The target was a hemerythrin-like domain-containing protein from Enterobacteriaceae. Its binding site lay mostly along helices, where aromatic and aliphatic side chains were mixed with charged and polar ones.

Target sequence: MREYRQAKEKLDSLIFAIWLNNSLNNNVCDYSVIREEMNDIIVPYVYRKELDDVIAAVNLMISSEPTVRQEHNEILFKRLLDLYARLAGHLAVENYLLAKIY

The starting design was a helical minibinder of 94 residues: MEELSISEELKEIVRNLKEILERVKEFLENGPDDLEEVYEIFDEATRDLADQLLGMFRIERRVYVEGEPLSPEEEELLKEAWRIFREIERAIFQ

A model of the two together, with the target as the first chain:
């Protein structure tokens, strides 16, 4: 389904952006914009918890004091990867089954 | 027991990614038709994949905390890990 593929593409870009921000020790990400993007993402209902966990981690980043910001960044990255794994697995199944349709 | 060196951890990540890729290719050729089994197989593969990415992220965190950059060998291992990751995605999402 195209909306889940679009959601995965957004996650890929965000994971890369968070990775780059961490490697450069640079706060170039606008976490309020990221929260809005995550609120608009459409995922299978069974993965709603993983999406909610990402949004909670983004809220932590928005409210972070500098001394804990890197710790909260790791939490966000882990939650992004949890959601990525769920959505990627779902899309992999869809692609696999479509390839077997006659 | 002492923790693995960064080089040893990266070698393990590359090995694990290669194993994930081989497992995925085998399932694409000879996998089952049972929907629940297919979901379990790919869910496990993508969770394993995400675990390797988290390991790579944590290695960069340790370098930052300890203030030592990756060696040229370690940078090549990380580049190899990313290449295999992209190959796994191409296999799954083509």
């Amino acid at each position: 389904m195209r909306e889940y593929r679009q959601a995965k593409e957004k996650l890929d870009s965000l994971i890369f952006a968070i990775w780059l921000n961490n490697s450069l020790n640079n706060n170039v990400c606008d976490y309020s914009v990221i929260r809005e993007e995550m609120n608009d993402i459409i995922v299978p209902y069974v993965y709603r918890k993983e999406l909610d966990d990402v949004i909670a981690a983004v809220n932590l980043m928005i409210s972070s004091e500098p001394t804990v910001r890197q710790e909260h960044n790791e939490i966000l990255f882990k939650r992004l990867l949890d959601l990525y794994a769920r959505l990627a697995g779902h899309l992999a199944v869809e692609n696999y089954l479509l390839a077997k349709i006659y | 027991m002492e923790e693995l060196s960064i080089s040893e951890e990266l070698k393990e990540i590359v090995r694990n990614l290669k194993e994930i890729l081989e497992r995925v290719k085998e399932f694409l050729e000879n996998g089952p038709d049972d929907l629940e089994e297919v979901y379990e197989i790919f869910d496990e593969a993508t969770r394993d994949l995400a675990d390797q990415l988290l390991g790579m992220f944590r290695i960069e965190r340790r370098v930052y905390v300890e203030g030592e950059p990756l060696s040229p060998e370690e940078e090549e291992l990380l580049k190899e890990a990313w290449r295999i990751f992209r190959e796994i995605e191409r296999a799954i999402f083509q």

All structures were computed rather than measured, as was every verdict on whether a mutation strengthened binding, weakened it or left it alone. Each step made one binder mutation in the parent, the best design up to that point, and only a mutation that improved on the parent was carried forward.

The first step, p.Arg61Gln in helix 2, left the ranking about level. Arginine had rested against target Gln70, while glutamine met target Asn22, and binder Leu53 gained a contact with target Tyr84. The exchange was apparently even, and the starting design remained the parent.

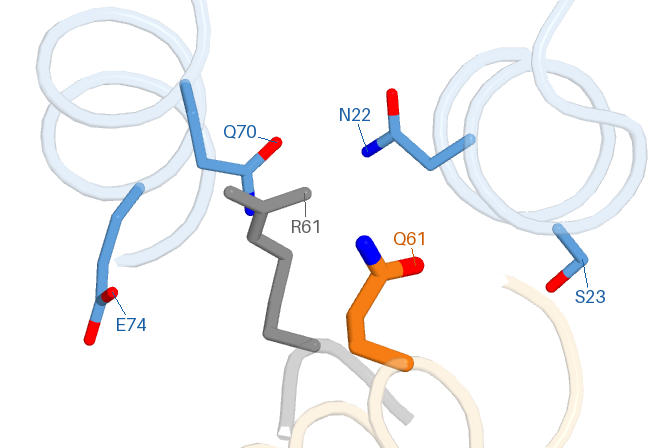
The p.Arg61Gln site near target Asn22 and Gln70, with the old side chain gray, the new one orange and target residues blue. The close-ups each come from a single predicted structure, whose polar contacts are dashed; the text follows the consensus of the predictions, so the two can differ.

Near the start of helix 2, p.Val38Ile was computed to be neutral. Valine and isoleucine both lay against target Val93 and Tyr96, so the extra carbon found no new partner. Valine stayed.

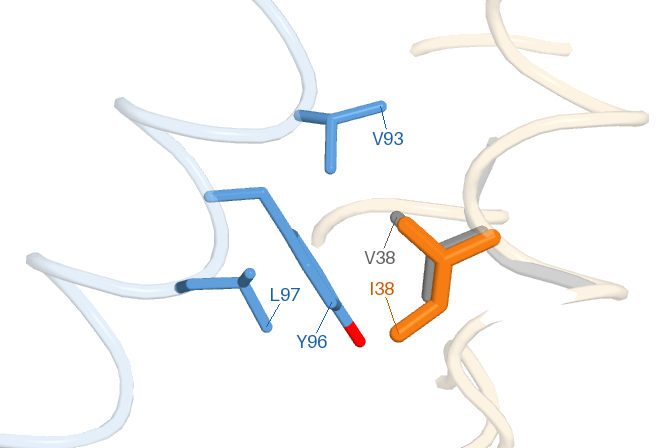
Mutation p.Val38Ile beside target Val93, Tyr96 and Leu97.

In the middle of helix 2, p.Ala50Leu ranked far lower than the parent. Alanine had sat against target Leu81, but the leucine variant could not be placed reliably on the target. There was probably too little room for so large a side chain.

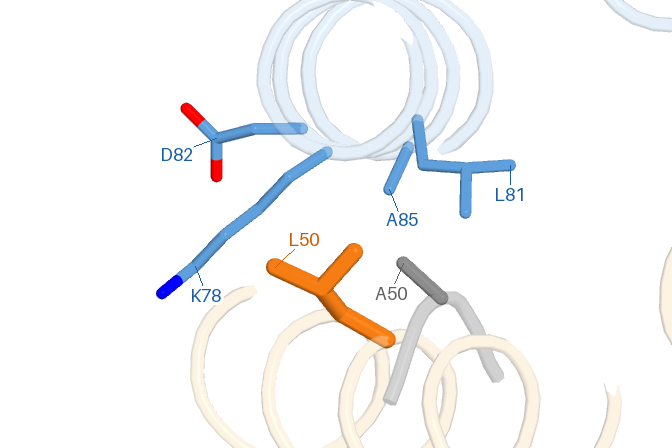
Mutation p.Ala50Leu with target Lys78, Leu81 and Ala85.

At the same position, p.Ala50Val came out behind in the prediction. Valine still touched target Leu81, but despite some gains elsewhere, binder Thr46 lost its hydrogen bond to the target Ala85 backbone and binder Phe42 lost target Tyr96. Even modest bulk here may have changed how the helix was seated.

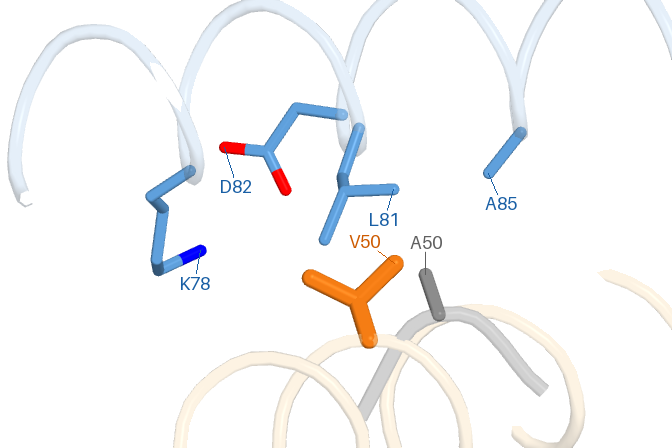
Target Lys78, Leu81 and Ala85 around p.Ala50Val.

Further along helix 2, the p.Phe57Ile variant was predicted to bind much more weakly. The phenyl ring had spanned target Trp19, Asn22, Glu74 and Phe77, whereas isoleucine reached only the tryptophan and phenylalanine. Binder Met56 and Trp82 also parted from target Trp19, suggesting that the broad ring helped hold this patch together.

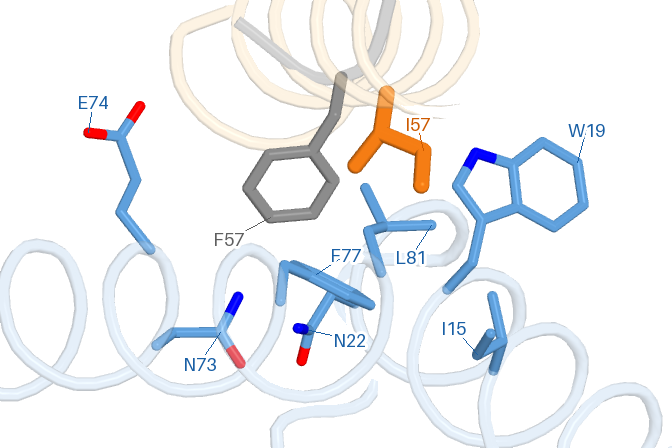
Mutation p.Phe57Ile among target Trp19, Asn22, Glu74 and Phe77.

With p.Thr46Ile in helix 2, the design was predicted to bind more tightly, and it became the parent. Threonine had hydrogen-bonded to the target Ala85 backbone and touched target Ala85, Ala88 and Gly89. Isoleucine gave up the bond and the glycine, kept the alanines and reached target Tyr84. Covering this largely nonpolar surface seemed to be worth more than the hydrogen bond.

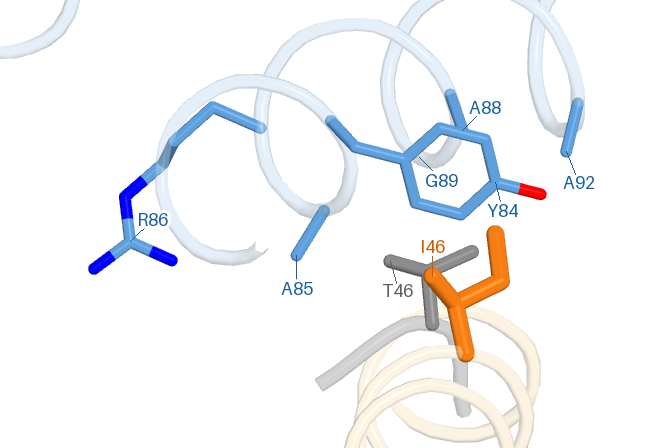
Mutation p.Thr46Ile facing target Tyr84, Ala85, Ala88 and Gly89.

The next step, p.Leu53Met in helix 2, was computed to be strongly unfavorable. Methionine kept leucine's contact with target Leu81 and added target Tyr84, but binder Ile46, Ala50 and Leu54 lost target Ala88, Leu81 and Lys78, respectively. The longer chain may have gained its reach by unsettling its neighbors.

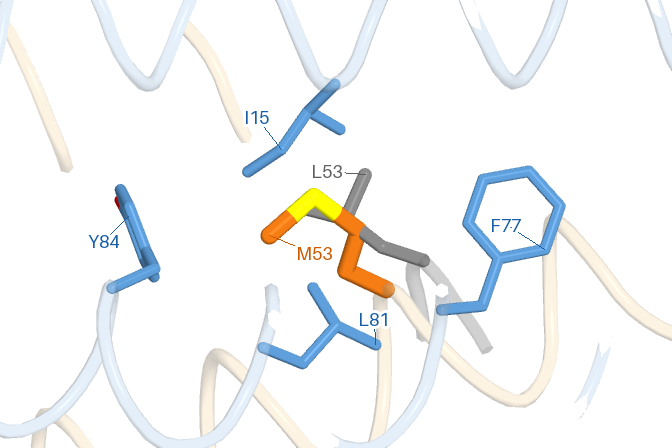
Target Phe77, Leu81 and Tyr84 near p.Leu53Met.

At the end of helix 3, p.Phe93His ranked lower. Like phenylalanine, histidine met target Lys8, Ala88, Leu91 and Ala92, and it added a backbone hydrogen bond to target Asn95. Its more polar ring was probably a poorer match for these mostly hydrophobic surroundings.

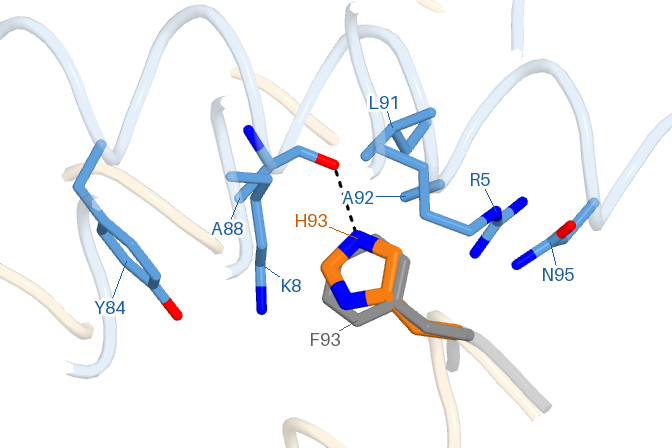
Mutation p.Phe93His with target Lys8, Ala88, Leu91 and Asn95.

In helix 1, p.Phe27Tyr weakened predicted binding. Phenylalanine had leaned on target Tyr96, which the new tyrosine only grazed. The added hydroxyl may have kept the ring from settling, though more distant contacts also changed, including the loss of binder Leu78 against target Trp19.

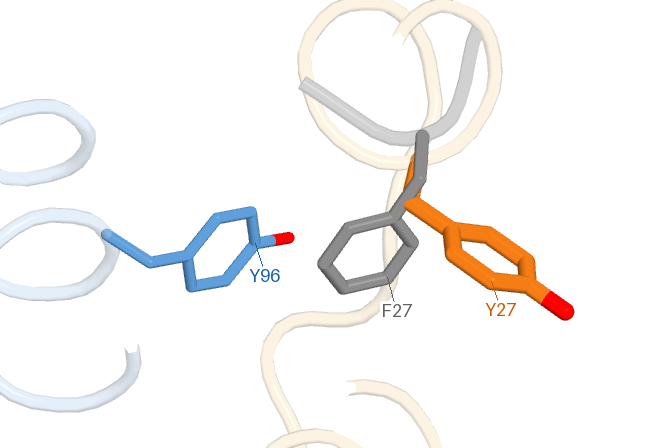
Mutation p.Phe27Tyr next to target Tyr96.

Back in helix 2, p.Arg61Tyr came out far behind in the prediction. In this parent, arginine touched target Gln70 and formed a salt bridge with target Glu74. Tyrosine hydrogen-bonded to the glutamine but lost the bridge, and binder Phe57 lost target Asn22 and Asn73. Both the missing charge and the rigid bulk could have contributed.

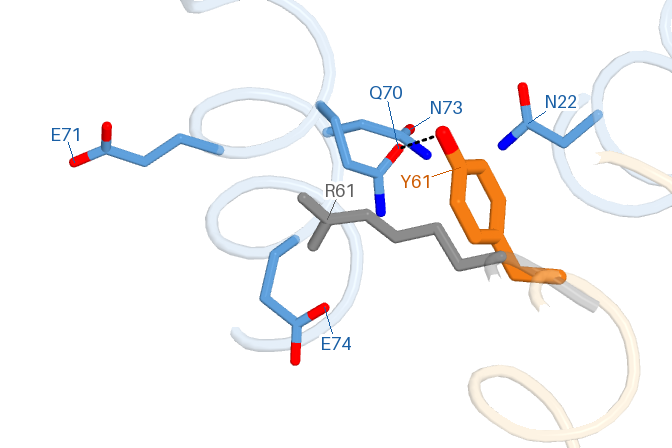
Target Asn22, Gln70, Asn73 and Glu74 around p.Arg61Tyr.

The helix 3 mutation p.Phe85Leu was computed to be unfavorable. Phenylalanine had lain against target Tyr84, while leucine made no consistent contact with the target. The smaller side chain was probably too short to replace the aromatic pairing.

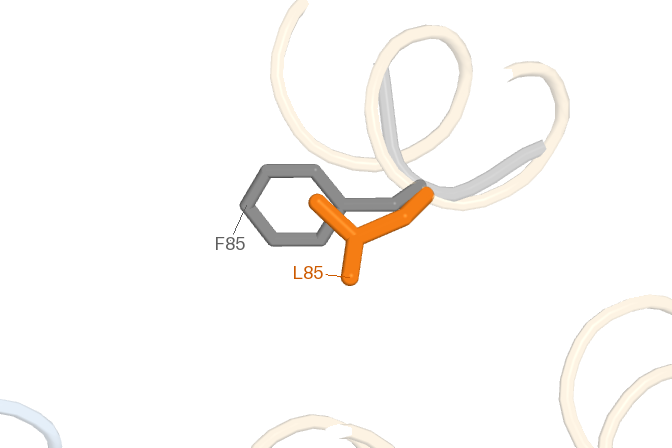
Mutation p.Phe85Leu, with the old binder laid onto the new pose and no target residue near enough to draw.

The p.Ile46Val step in helix 2 ranked lower than the parent. Valine retained target Tyr84 and Ala85 but fell short of target Ala88. Since valine is about the size of the original threonine, isoleucine's advantage seemed to depend on its length, and not on nonpolar character alone.

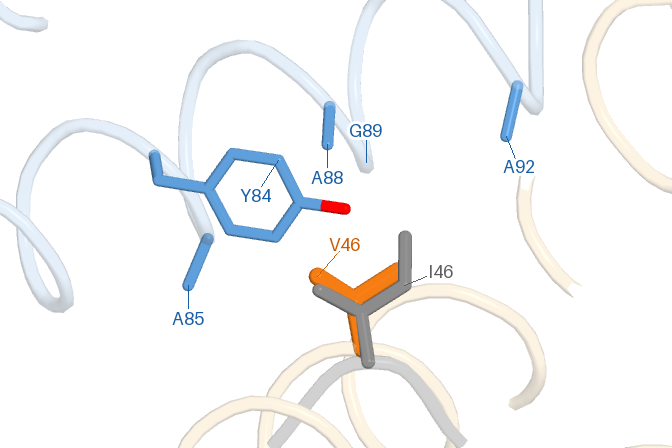
Mutation p.Ile46Val opposite target Tyr84, Ala85 and Ala88.

With p.Arg61His, the binder was predicted to bind more weakly. Histidine formed hydrogen bonds to target Asn22 and Gln70 but lacked arginine's salt bridge to target Glu74. Rings appeared to suit this position less than flexible chains, although glutamine had been tried in an earlier parent that had no such bridge to lose.

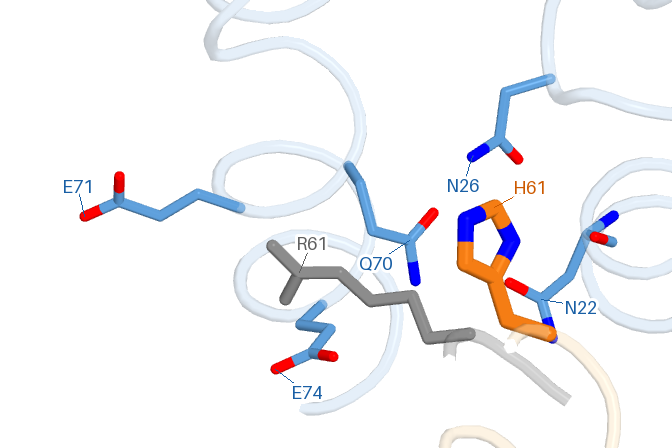
Mutation p.Arg61His near target Asn22, Gln70 and Glu74.

One helical turn away, p.Arg58Asn ranked much lower. Arginine had formed a salt bridge with target Glu74, which the short, neutral asparagine hardly reached. That attraction apparently outweighed any repulsion between the arginine and nearby target Lys78.

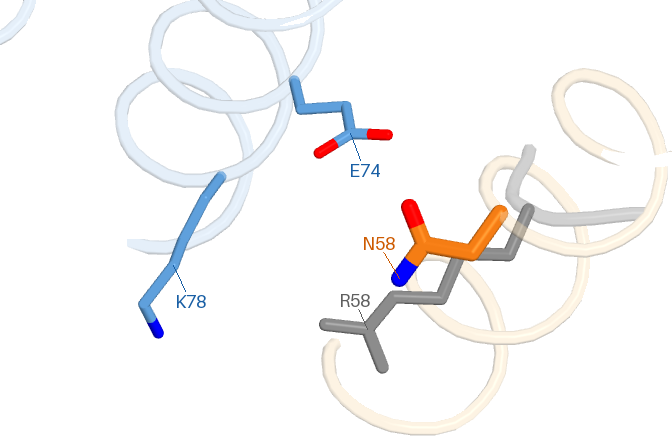
Target Glu74 and Lys78 beside p.Arg58Asn.

Also in helix 2, p.Glu60Phe came out behind in the prediction. Both side chains touched target Trp19 and Ser23, while binder Tyr64 shifted from target Asn25 and Gln70 to target Ser23. The ring found no new partner, and the contacts did not clearly explain the decline.

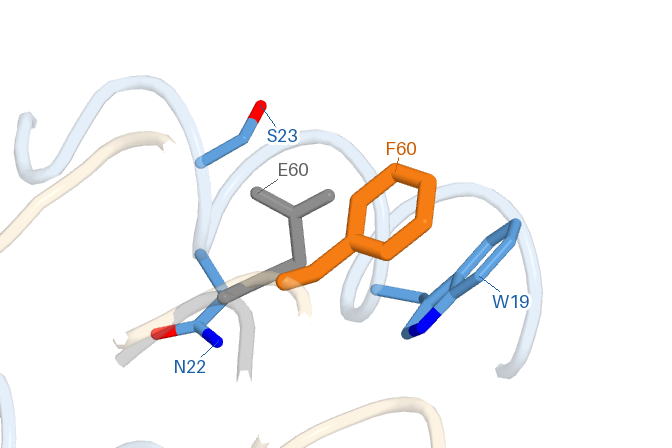
Mutation p.Glu60Phe with target Trp19, Asn22 and Ser23.

The p.Phe57Val step was computed to be highly unfavorable. The parent's ring had contacted target Trp19, Asn22, Asn73, Glu74 and Phe77, and with valine no dependable model of the complex emerged. As with isoleucine, a smaller branched side chain seemed unable to fill the ring's place.

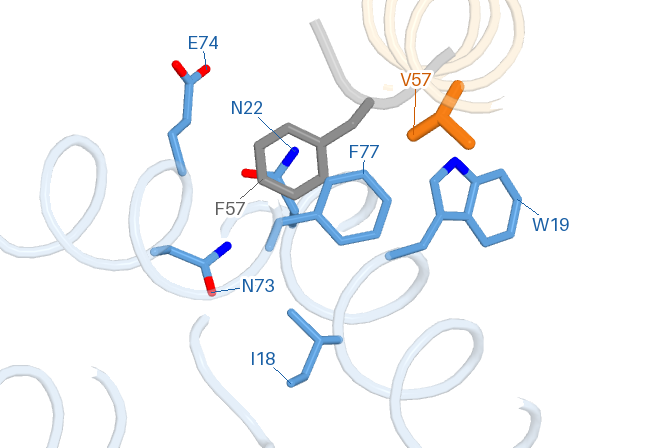
Target Trp19, Asn22, Asn73, Glu74 and Phe77 around p.Phe57Val.

In helix 3, p.Phe93Gln lowered predicted binding. Glutamine made a backbone hydrogen bond to target Asn95 but surrendered the ring's contacts with target Lys8, Ala88, Leu91 and Ala92. Together with the histidine result, this pointed to a preference for a hydrophobic side chain.

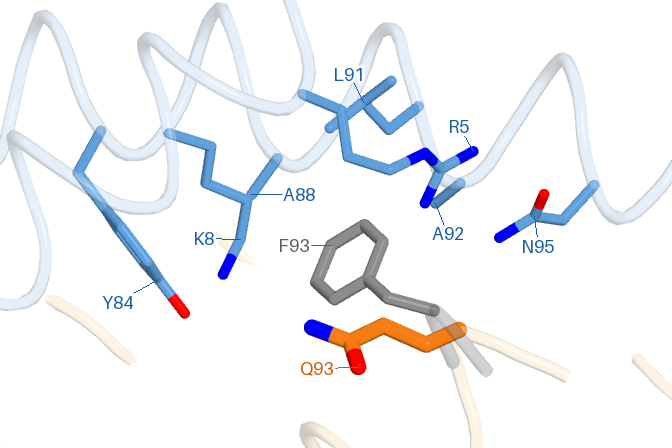
Mutation p.Phe93Gln among target Lys8, Leu91, Ala92 and Asn95.

Early in helix 2, p.Tyr39Trp ranked about the same as the parent and was not kept. Either ring rested on target Val93. Binder Tyr64 changed partners just as it had with p.Glu60Phe, suggesting that this shift alone need not be costly.

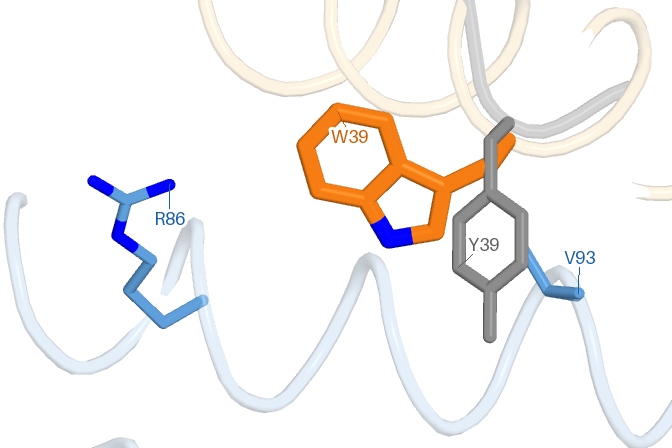
Mutation p.Tyr39Trp near target Arg86 and Val93.

The helix 2 mutation p.Glu60Asn came out ahead in the prediction and was carried forward. Asparagine kept glutamate's contacts with target Trp19 and Ser23. Nearby, binder Met56 gained a backbone hydrogen bond to target Trp19 and binder Leu53 reached target Phe77, although binder Tyr64 lost its hydrogen bond to target Asn25. A compact, neutral side chain may have let the helix settle in a way that glutamate and phenylalanine did not.

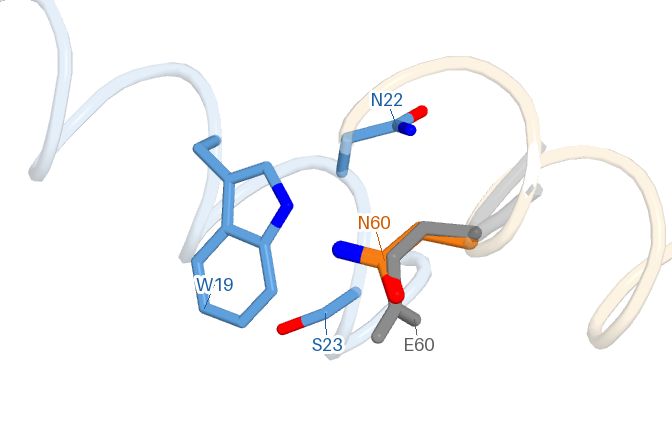
Target Trp19, Asn22 and Ser23 beside p.Glu60Asn.

The best design overall was p.Thr46Ile/p.Glu60Asn, which ranked far higher than the start and had a confidently predicted interface.

Final sequence: MEELSISEELKEIVRNLKEILERVKEFLENGPDDLEEVYEIFDEAIRDLADQLLGMFRINRRVYVEGEPLSPEEEELLKEAWRIFREIERAIFQ

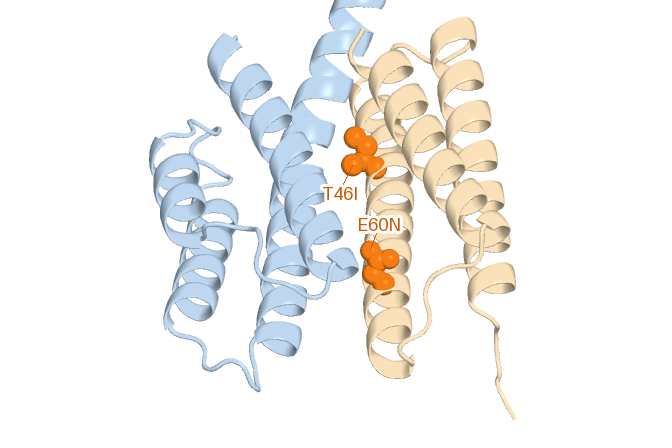
The whole final complex, with the target pale blue, the binder pale orange and the side chains changed by p.Thr46Ile/p.Glu60Asn as orange spheres.

Against this target, the predictions favored a closely fitted hydrophobic face on binder helix 2. That meant isoleucine at position 46 over target Ala85 and Ala88, a small alanine at 50 and leucine at 53 against target Leu81, and a broad phenyl ring at 57 against target Trp19 and Phe77. Phenylalanines at binder positions 27, 85 and 93 supported that face, meeting target Tyr96, Tyr84 and the patch around Leu91, respectively. Among polar side chains, the predictions preferred arginines at binder positions 58 and 61, paired with target Glu74, and a small neutral amide at 60 beside target Trp19.

Binder positions 38 and 39 tolerated conservative changes without benefit. The changes to avoid, by these predictions, were extra bulk at 50, methionine at 53, smaller aliphatic side chains at 46, 57 or 85, rings at 60 or 61, a short neutral residue at 58, and added polarity at 27 or 93.